# Side-chain replacements in a minibinder against a SnoaL-like domain-containing protein

The target was a SnoaL-like domain-containing protein from leotiomyceta, possibly a single domain of it: MATAETAQLGDAHAPKEASLQLYDELEHELKRVLIHERHDKAKHDLPYFAAAAHLSDADFVSFQKSDFELVRHAQVAYGHILFGKLKIPALAADSQNCYIHFRAYEPEPGTEAKAEVHSIHTERIEEPDGGFRYRALFTKEDPLEWFDT

The starting design was a 94-residue minibinder: SLAQAQALLPRARAFIAANNANARELRKMLERVKGYKRRVMRALEALSGQSEAAQRYRRELEETISTLARYHVELERRYREQLAREGLTDPDDQ

Structure prediction before any mutation:
Amino acid sequence: MATAETAQLGDAHAPKEASLQLYDELEHELKRVLIHERHDKAKHDLPYFAAAAHLSDADFVSFQKSDFELVRHAQVAYGHILFGKLKIPALAADSQNCYIHFRAYEPEPGTEAKAEVHSIHTERIEEPDGGFRYRALFTKEDPLEWFDT
Amino acid sequence: SLAQAQALLPRARAFIAANNANARELRKMLERVKGYKRRVMRALEALSGQSEAAQRYRRELEETISTLARYHVELERRYREQLAREGLTDPDDQ
């Protein structure tokens, strides 16, 4: 599996035509995966999405192509990895923590394989006084970095 | 990815010149040309910097995209014609 150290992760930039076409291919899966992740984390008492718990599924995944604000990509041996920053509009009215980061894969051209969502980024951060903070909702300024899961 | 796209160019040109592919072979080459065109376009959209090296790289990307676009148009035309000859439908329309 490629890591940030073995893959050349490109600079972050605003998505343009080529990256927006990939978003169109992934949008339905992004919404399905995000709904699943929120429900799964809540079921296991992992408060990664607690700030969004009040939203209906429809509002939670109300984002569109124009909400895909930042992308980075890397060539790996088996295809391309893309990381994206995607705004959740329903959260943006009340919180600066209104972005998710996702990882997607695009297989080598000419294969029958299709692009797919790999994961939605989650972080567990150890607090100085013990305990943990659970994060899956990021700010606009939080950097889009390599993550494995 | 530029290197992979550049390596594809002579193979795609020869494939087009031979003009003897079936619909499955045409679809595969078409998808390769489309996919590498998109990857080079992403490299172009990510490119920053104003150095002479960066500008030379930009020109290489643009030239490669232009060539892939021409091959894309020709392969698309042939693919549609070949589907008709074989009595097949495009899987992407199903």

The site comprised a target loop at H13–K16, helical residues from E17 to E25, strand residues including H73, Q75, H80 and E106, and a second loop from P107 to K114. The binder faced it mainly through its second helix. All structures and effects on binding described here came from calculation rather than experiment. Each variant was compared with the parent sequence, meaning the best design up to that point.

## 1. Y to L at position 36

Replacing Y with L at position 36 was predicted to impair binding. Binder Y36 had rested against target P109 and hydrogen-bonded to E108. The variant could not be placed reliably, so its contacts are unknown, but leucine may have covered the proline less well than a flat aromatic ring.

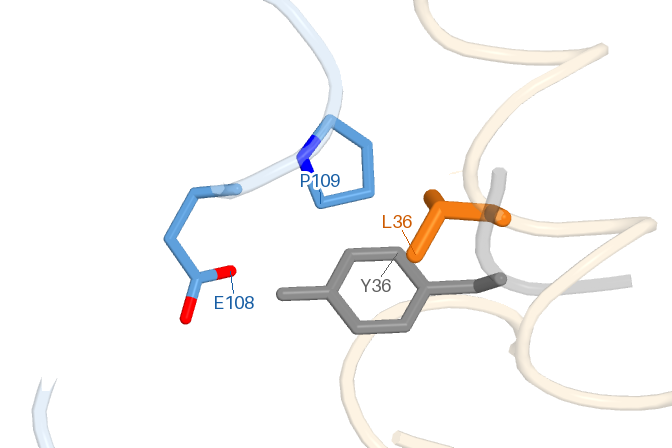
Y to L at binder position 36, with the old side chain in gray, the new one in orange, and target E108 and P109 in blue. Here and below, any dashes link polar atoms that lie close in one sampled model; the discussion ignores those that don't recur across predictions.

## 2. Positions 38, 39 and 42

The combination of R to Y at position 38, R to H at position 39 and R to Q at position 42 was strongly disfavored by the calculation. Binder R38 had formed salt bridges with target E25 and E106, R39 with target E108, and R42 with target E106. No dependable pose emerged. Removing so much positive charge opposite an acidic surface was a likely cause, although no single replacement could be blamed.

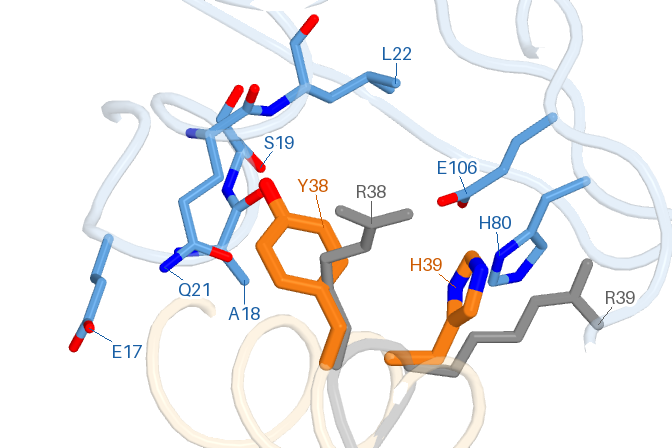
R to Y at position 38 and R to H at position 39, overlaid on the parent pose near target A18, H80 and E106.

## 3. E to K at position 45

Predicted affinity was much lower with E to K at position 45. Binder E45 had lain against target H13 and K16, hydrogen-bonding to H13, S19 and the K16 backbone. The variant's placement was uncertain, but lysine cannot accept hydrogen bonds as a carboxylate does and presumably could not sustain this network.

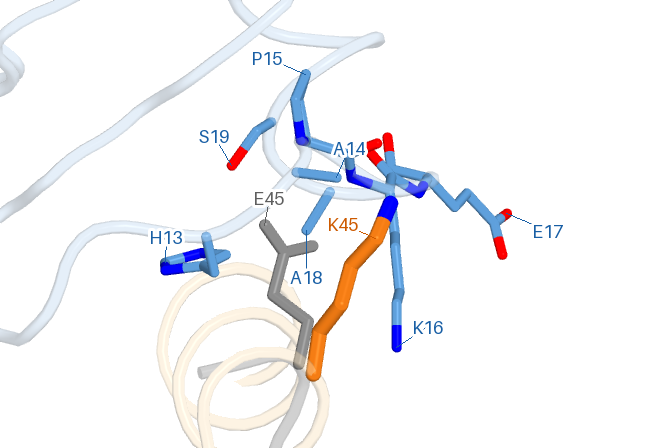
E to K at position 45, overlaid on the parent pose beside target H13, K16 and S19.

## 4. E to L at position 31

The replacement of E with L at position 31 was predicted to stabilize the complex greatly. Binder E31 had only grazed target P109 and G110, whereas leucine settled against G110. Glycine leaves its backbone accessible to a nonpolar neighbor, and removing a negative charge near target E108 and E112 may also have eased repulsion. The gain came despite losses elsewhere, including the hydrogen bond from binder Y36 to target E108. This variant became the parent sequence.

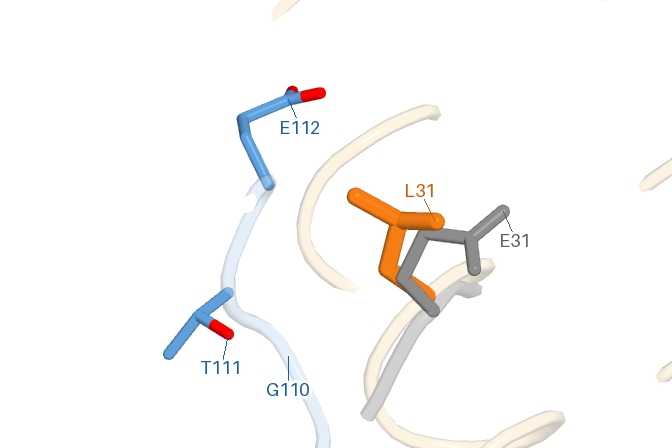
E to L at position 31, with target G110, T111 and E112.

## 5. Positions 35, 39 and 42

Together, G to M at position 35, R to E at position 39 and R to Y at position 42 left predicted binding about the same. Binder M35 made fuller contact with target P109 than glycine had. Binder Y42 exchanged a salt bridge to target E106 for a hydrogen bond and lay against A18, H73 and H80. Binder E39 hydrogen-bonded to target Q75 but gave up the arginine's contacts, including salt bridges to E106 and E108, and bridges to target E25 and E112 disappeared elsewhere. Better packing may have offset poorer charge pairing. The parent sequence was kept.

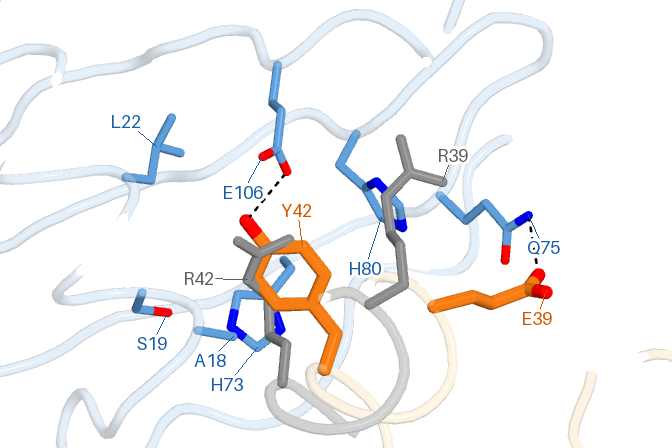
R to Y at position 42 and R to E at position 39, with target A18, H73, Q75, H80 and E106.

## 6. Positions 38, 39 and 46

A variant with R to K at position 38, R to P at position 39 and A to M at position 46 was predicted to bind far worse. Both arginines had paired with target glutamates, and binder A46 had touched target H13. The new contacts could not be established. Proline lacks a backbone amide hydrogen and may have disrupted the helix, though its effect was not isolated.

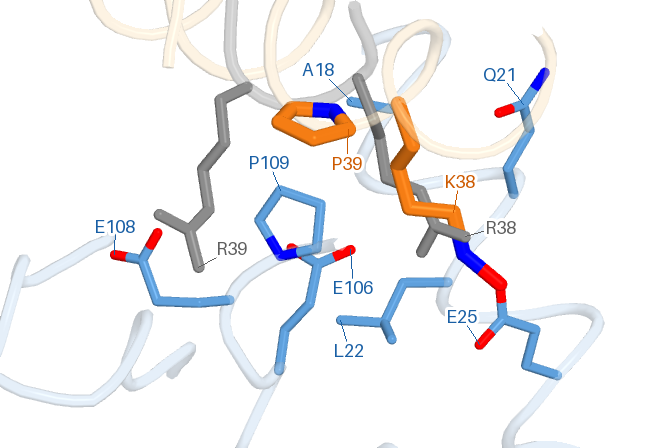
R to K at position 38 and R to P at position 39, with target E25, E106 and E108.

## 7. Positions 27, 32 and 45

The calculation strongly disfavored R to N at position 27 combined with R to K at position 32 and E to F at position 45. Binder R27 had formed a salt bridge with target E112, while R32 had made little contact. No reliable arrangement was found, but asparagine lacks the charge for that bridge, and phenylalanine cannot reproduce the hydrogen bonds of binder E45. Either loss could have contributed.

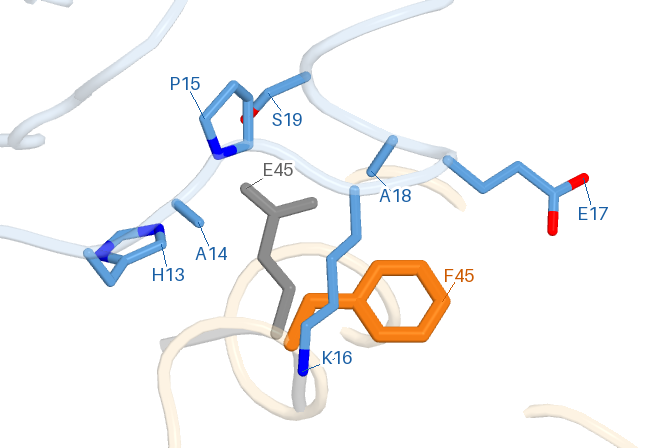
E to F at position 45, superimposed on the parent pose near target H13, P15, K16 and S19.

## 8. R to F at position 39

Changing R to F at position 39 was predicted to destabilize the complex. The ring preserved contact with target H80 and P109 but lost the salt bridges to E106 and E108 and the hydrogen bonds to H80 and the P107 backbone. Binder L31 also lost its contact with target G110. Packing alone apparently did not make up for the arginine's polar interactions.

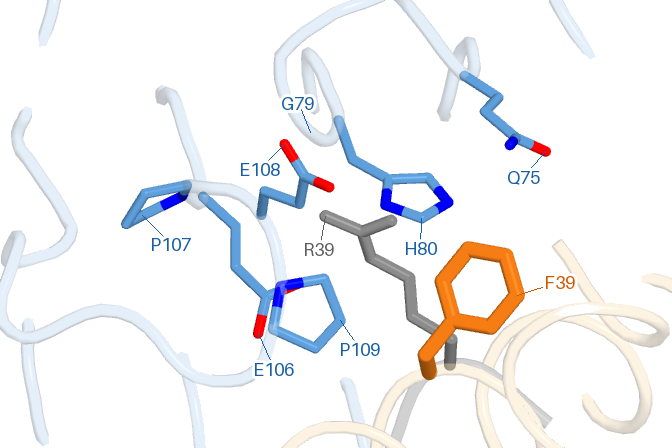
R to F at position 39, with target H80 and E106 through P109.

## 9. E to L at position 45

With E to L at position 45, the design was predicted to bind much worse, and its pose was unresolved. Leucine is close to glutamate in size but offers no acceptor for target H13, S19 or the nearby backbone. Alongside the lysine result, this suggested that losing the carboxylate was costly even without charge reversal.

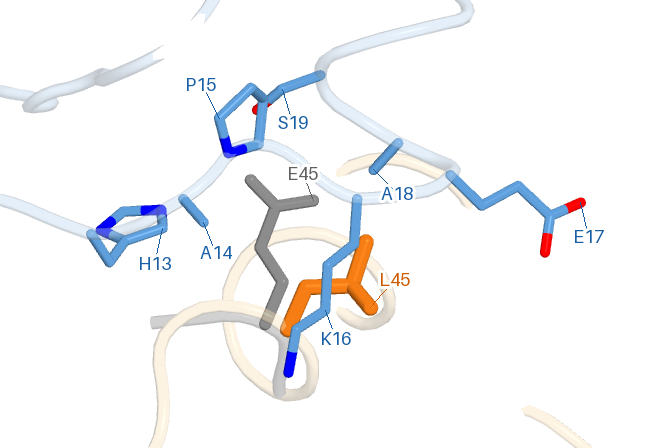
E to L at position 45, overlaid on the parent pose beside target H13 through S19.

## 10. Positions 32, 36 and 38

Combining R to Q at position 32, Y to L at position 36 and R to K at position 38 was predicted to impair binding severely. Binder Y36 had covered target P109, and binder R38 had bridged target E25 and E106. Lysine keeps the charge but may span two carboxylates less readily than arginine. Without a trustworthy pose this remained conjecture, particularly as L36 had already been disfavored alone.

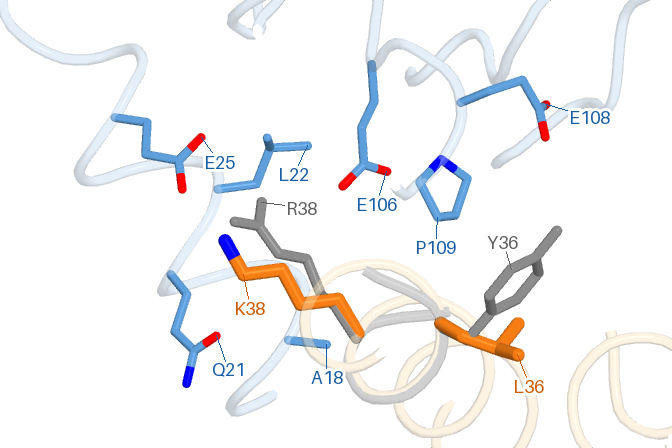
R to K at position 38 and Y to L at position 36, superimposed on the parent pose near target E25, E106 and P109.

## 11. M to Y at position 41

Predicted affinity fell sharply with M to Y at position 41. Binder M41 had leaned against target E17, and the variant could not be positioned with confidence. A rigid ring may fit poorly where flexible methionine sat, but the known contact did not explain so large an effect.

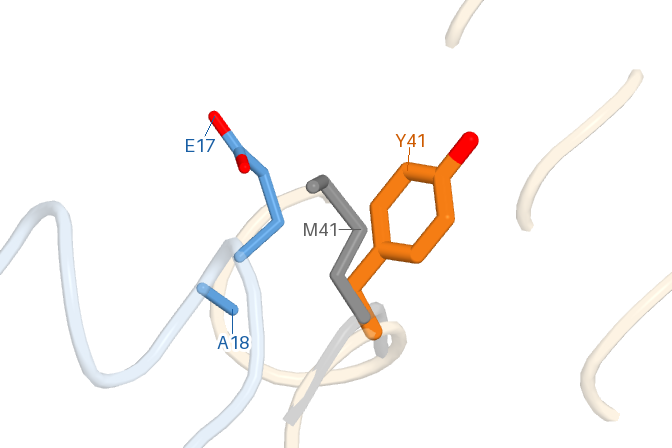
M to Y at position 41, with target E17 and A18.

## 12. Positions 36, 45 and 46

The set of Y to L at position 36, E to Y at position 45 and A to H at position 46 was predicted to destabilize the complex greatly. No credible pose was obtained. The variant repeated an unfavorable replacement opposite target P109, removed the binder's E45 carboxylate and introduced bulky rings at positions facing target H13, any of which may have mattered.

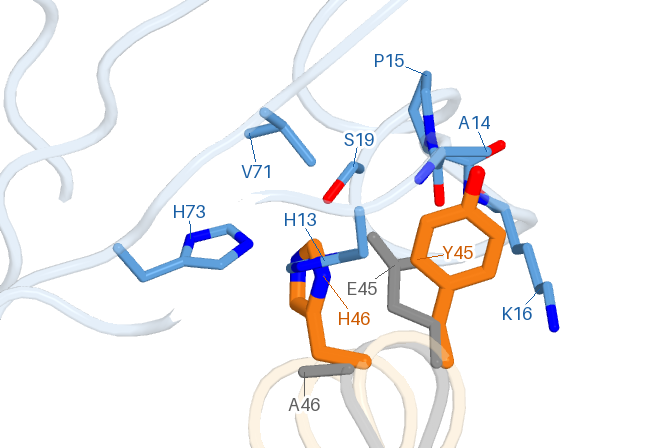
E to Y at position 45 and A to H at position 46, overlaid on the parent pose near target H13, S19 and H73.

## 13. R to L at position 32

Replacing R with L at position 32 was predicted to improve binding. Arginine had only brushed target P109 and G110, while leucine rested on G110. Neighboring binder L31 gained contact with target E112 and a hydrogen bond between its backbone and that of G110. The adjacent leucines plausibly gave this loop a better nonpolar seat, and the variant became the parent sequence.

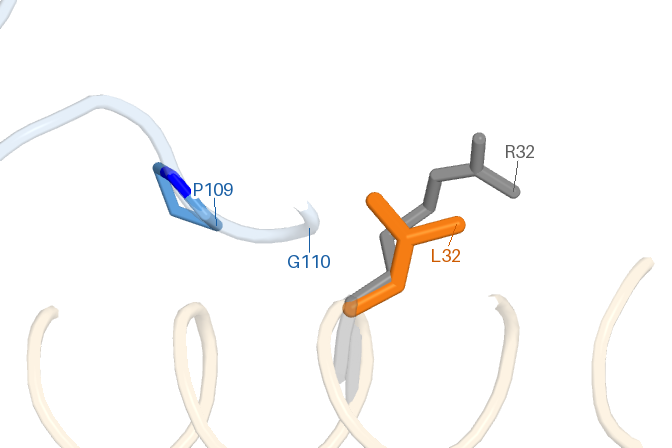
R to L at position 32, with target P109 and G110.

## 14. Positions 6, 36 and 42

The calculation favored Q to R at position 6 together with Y to W at position 36 and R to Y at position 42. Position 6, in the binder's first helix, made no persistent target contact before or after, and binder W36 retained the contact with target P109. Binder R42 had touched target H73, hydrogen-bonded to H80 and paired with E106. Tyrosine lay against all three and target A18, with a hydrogen bond to E106.

Elsewhere, binder R38 reached target L22, R39 hydrogen-bonded to target Q75 and M41 met target A18, although binder L31 lost its backbone hydrogen bond. Broader packing by Y42 was a plausible source of the gain, but it was never tested alone. All three replacements entered the parent sequence.

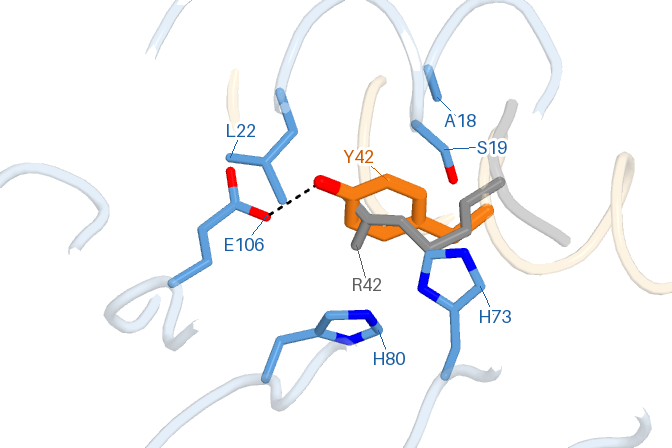
R to Y at position 42, with target A18, H73, H80 and E106.

## 15. Positions 31, 38 and 42

Predicted affinity was far lower with L to I at position 31, R to N at position 38 and Y to H at position 42. Binder I31 kept contact with target G110 but not E112, and H42 retained most of the tyrosine's interactions. Binder N38 merely skimmed target Q21, giving up the salt bridges to E25 and E106 and the contacts with A18 and L22. Binder D92 also lost its bridge to target K114. The contacts pointed mainly to position 38, though the replacements were not separated.

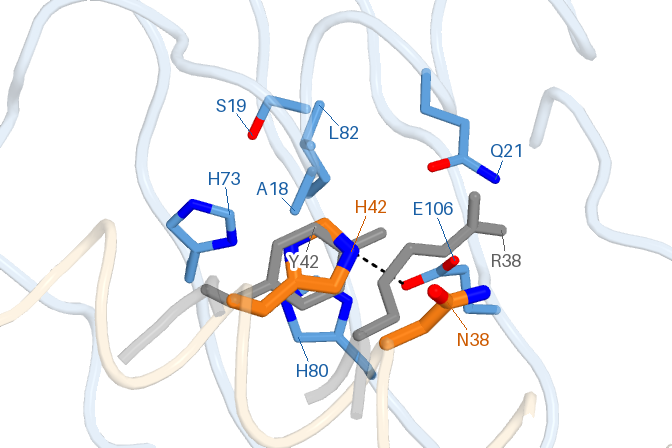
Y to H at position 42 and R to N at position 38, with target A18, Q21, H73, H80 and E106.

## What the predictions favor

Variant 14 was the best design overall and was predicted to bind far better than the start. It carried Q to R at position 6, E to L at position 31, R to L at position 32, Y to W at position 36 and R to Y at position 42.

Final sequence: SLAQARALLPRARAFIAANNANARELRKMLLLVKGWKRRVMYALEALSGQSEAAQRYRRELEETISTLARYHVELERRYREQLAREGLTDPDDQ

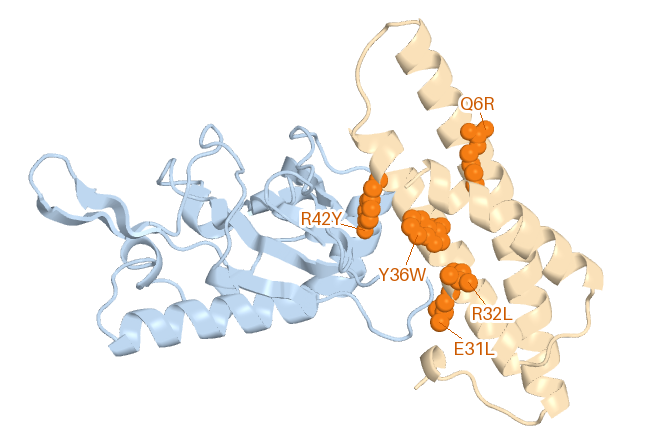
The final complex, with the target in pale blue, the binder in pale orange and side chains that differ from the start as orange spheres.

The predictions favor a binder helix that meets three kinds of target surface. Against the target's P109–G110 loop, they favor leucines at positions 31 and 32 and an aromatic ring at 36. Opposite target E25, E106 and E108, they favor arginines at 38 and 39, with tyrosine at 42 accommodated beside target H73 and H80. This preference is less certain, since binder R38 was never replaced alone and E39 was tolerated in one combination. At target H13, K16 and S19, they favor glutamate at position 45 as a hydrogen-bond acceptor. Salt bridges from binder R27 to target E112 and from binder D92 to target K114 complete the modelled interface.

The calculations argue against removing the carboxylate at 45, stripping out the central arginines, or placing leucine at 36, phenylalanine at 39 or tyrosine at 41, and proline within the helix is probably also best avoided. Nonpolar replacements were favored where a charged side chain had made little contact, and disfavored where it had held a network of polar bonds.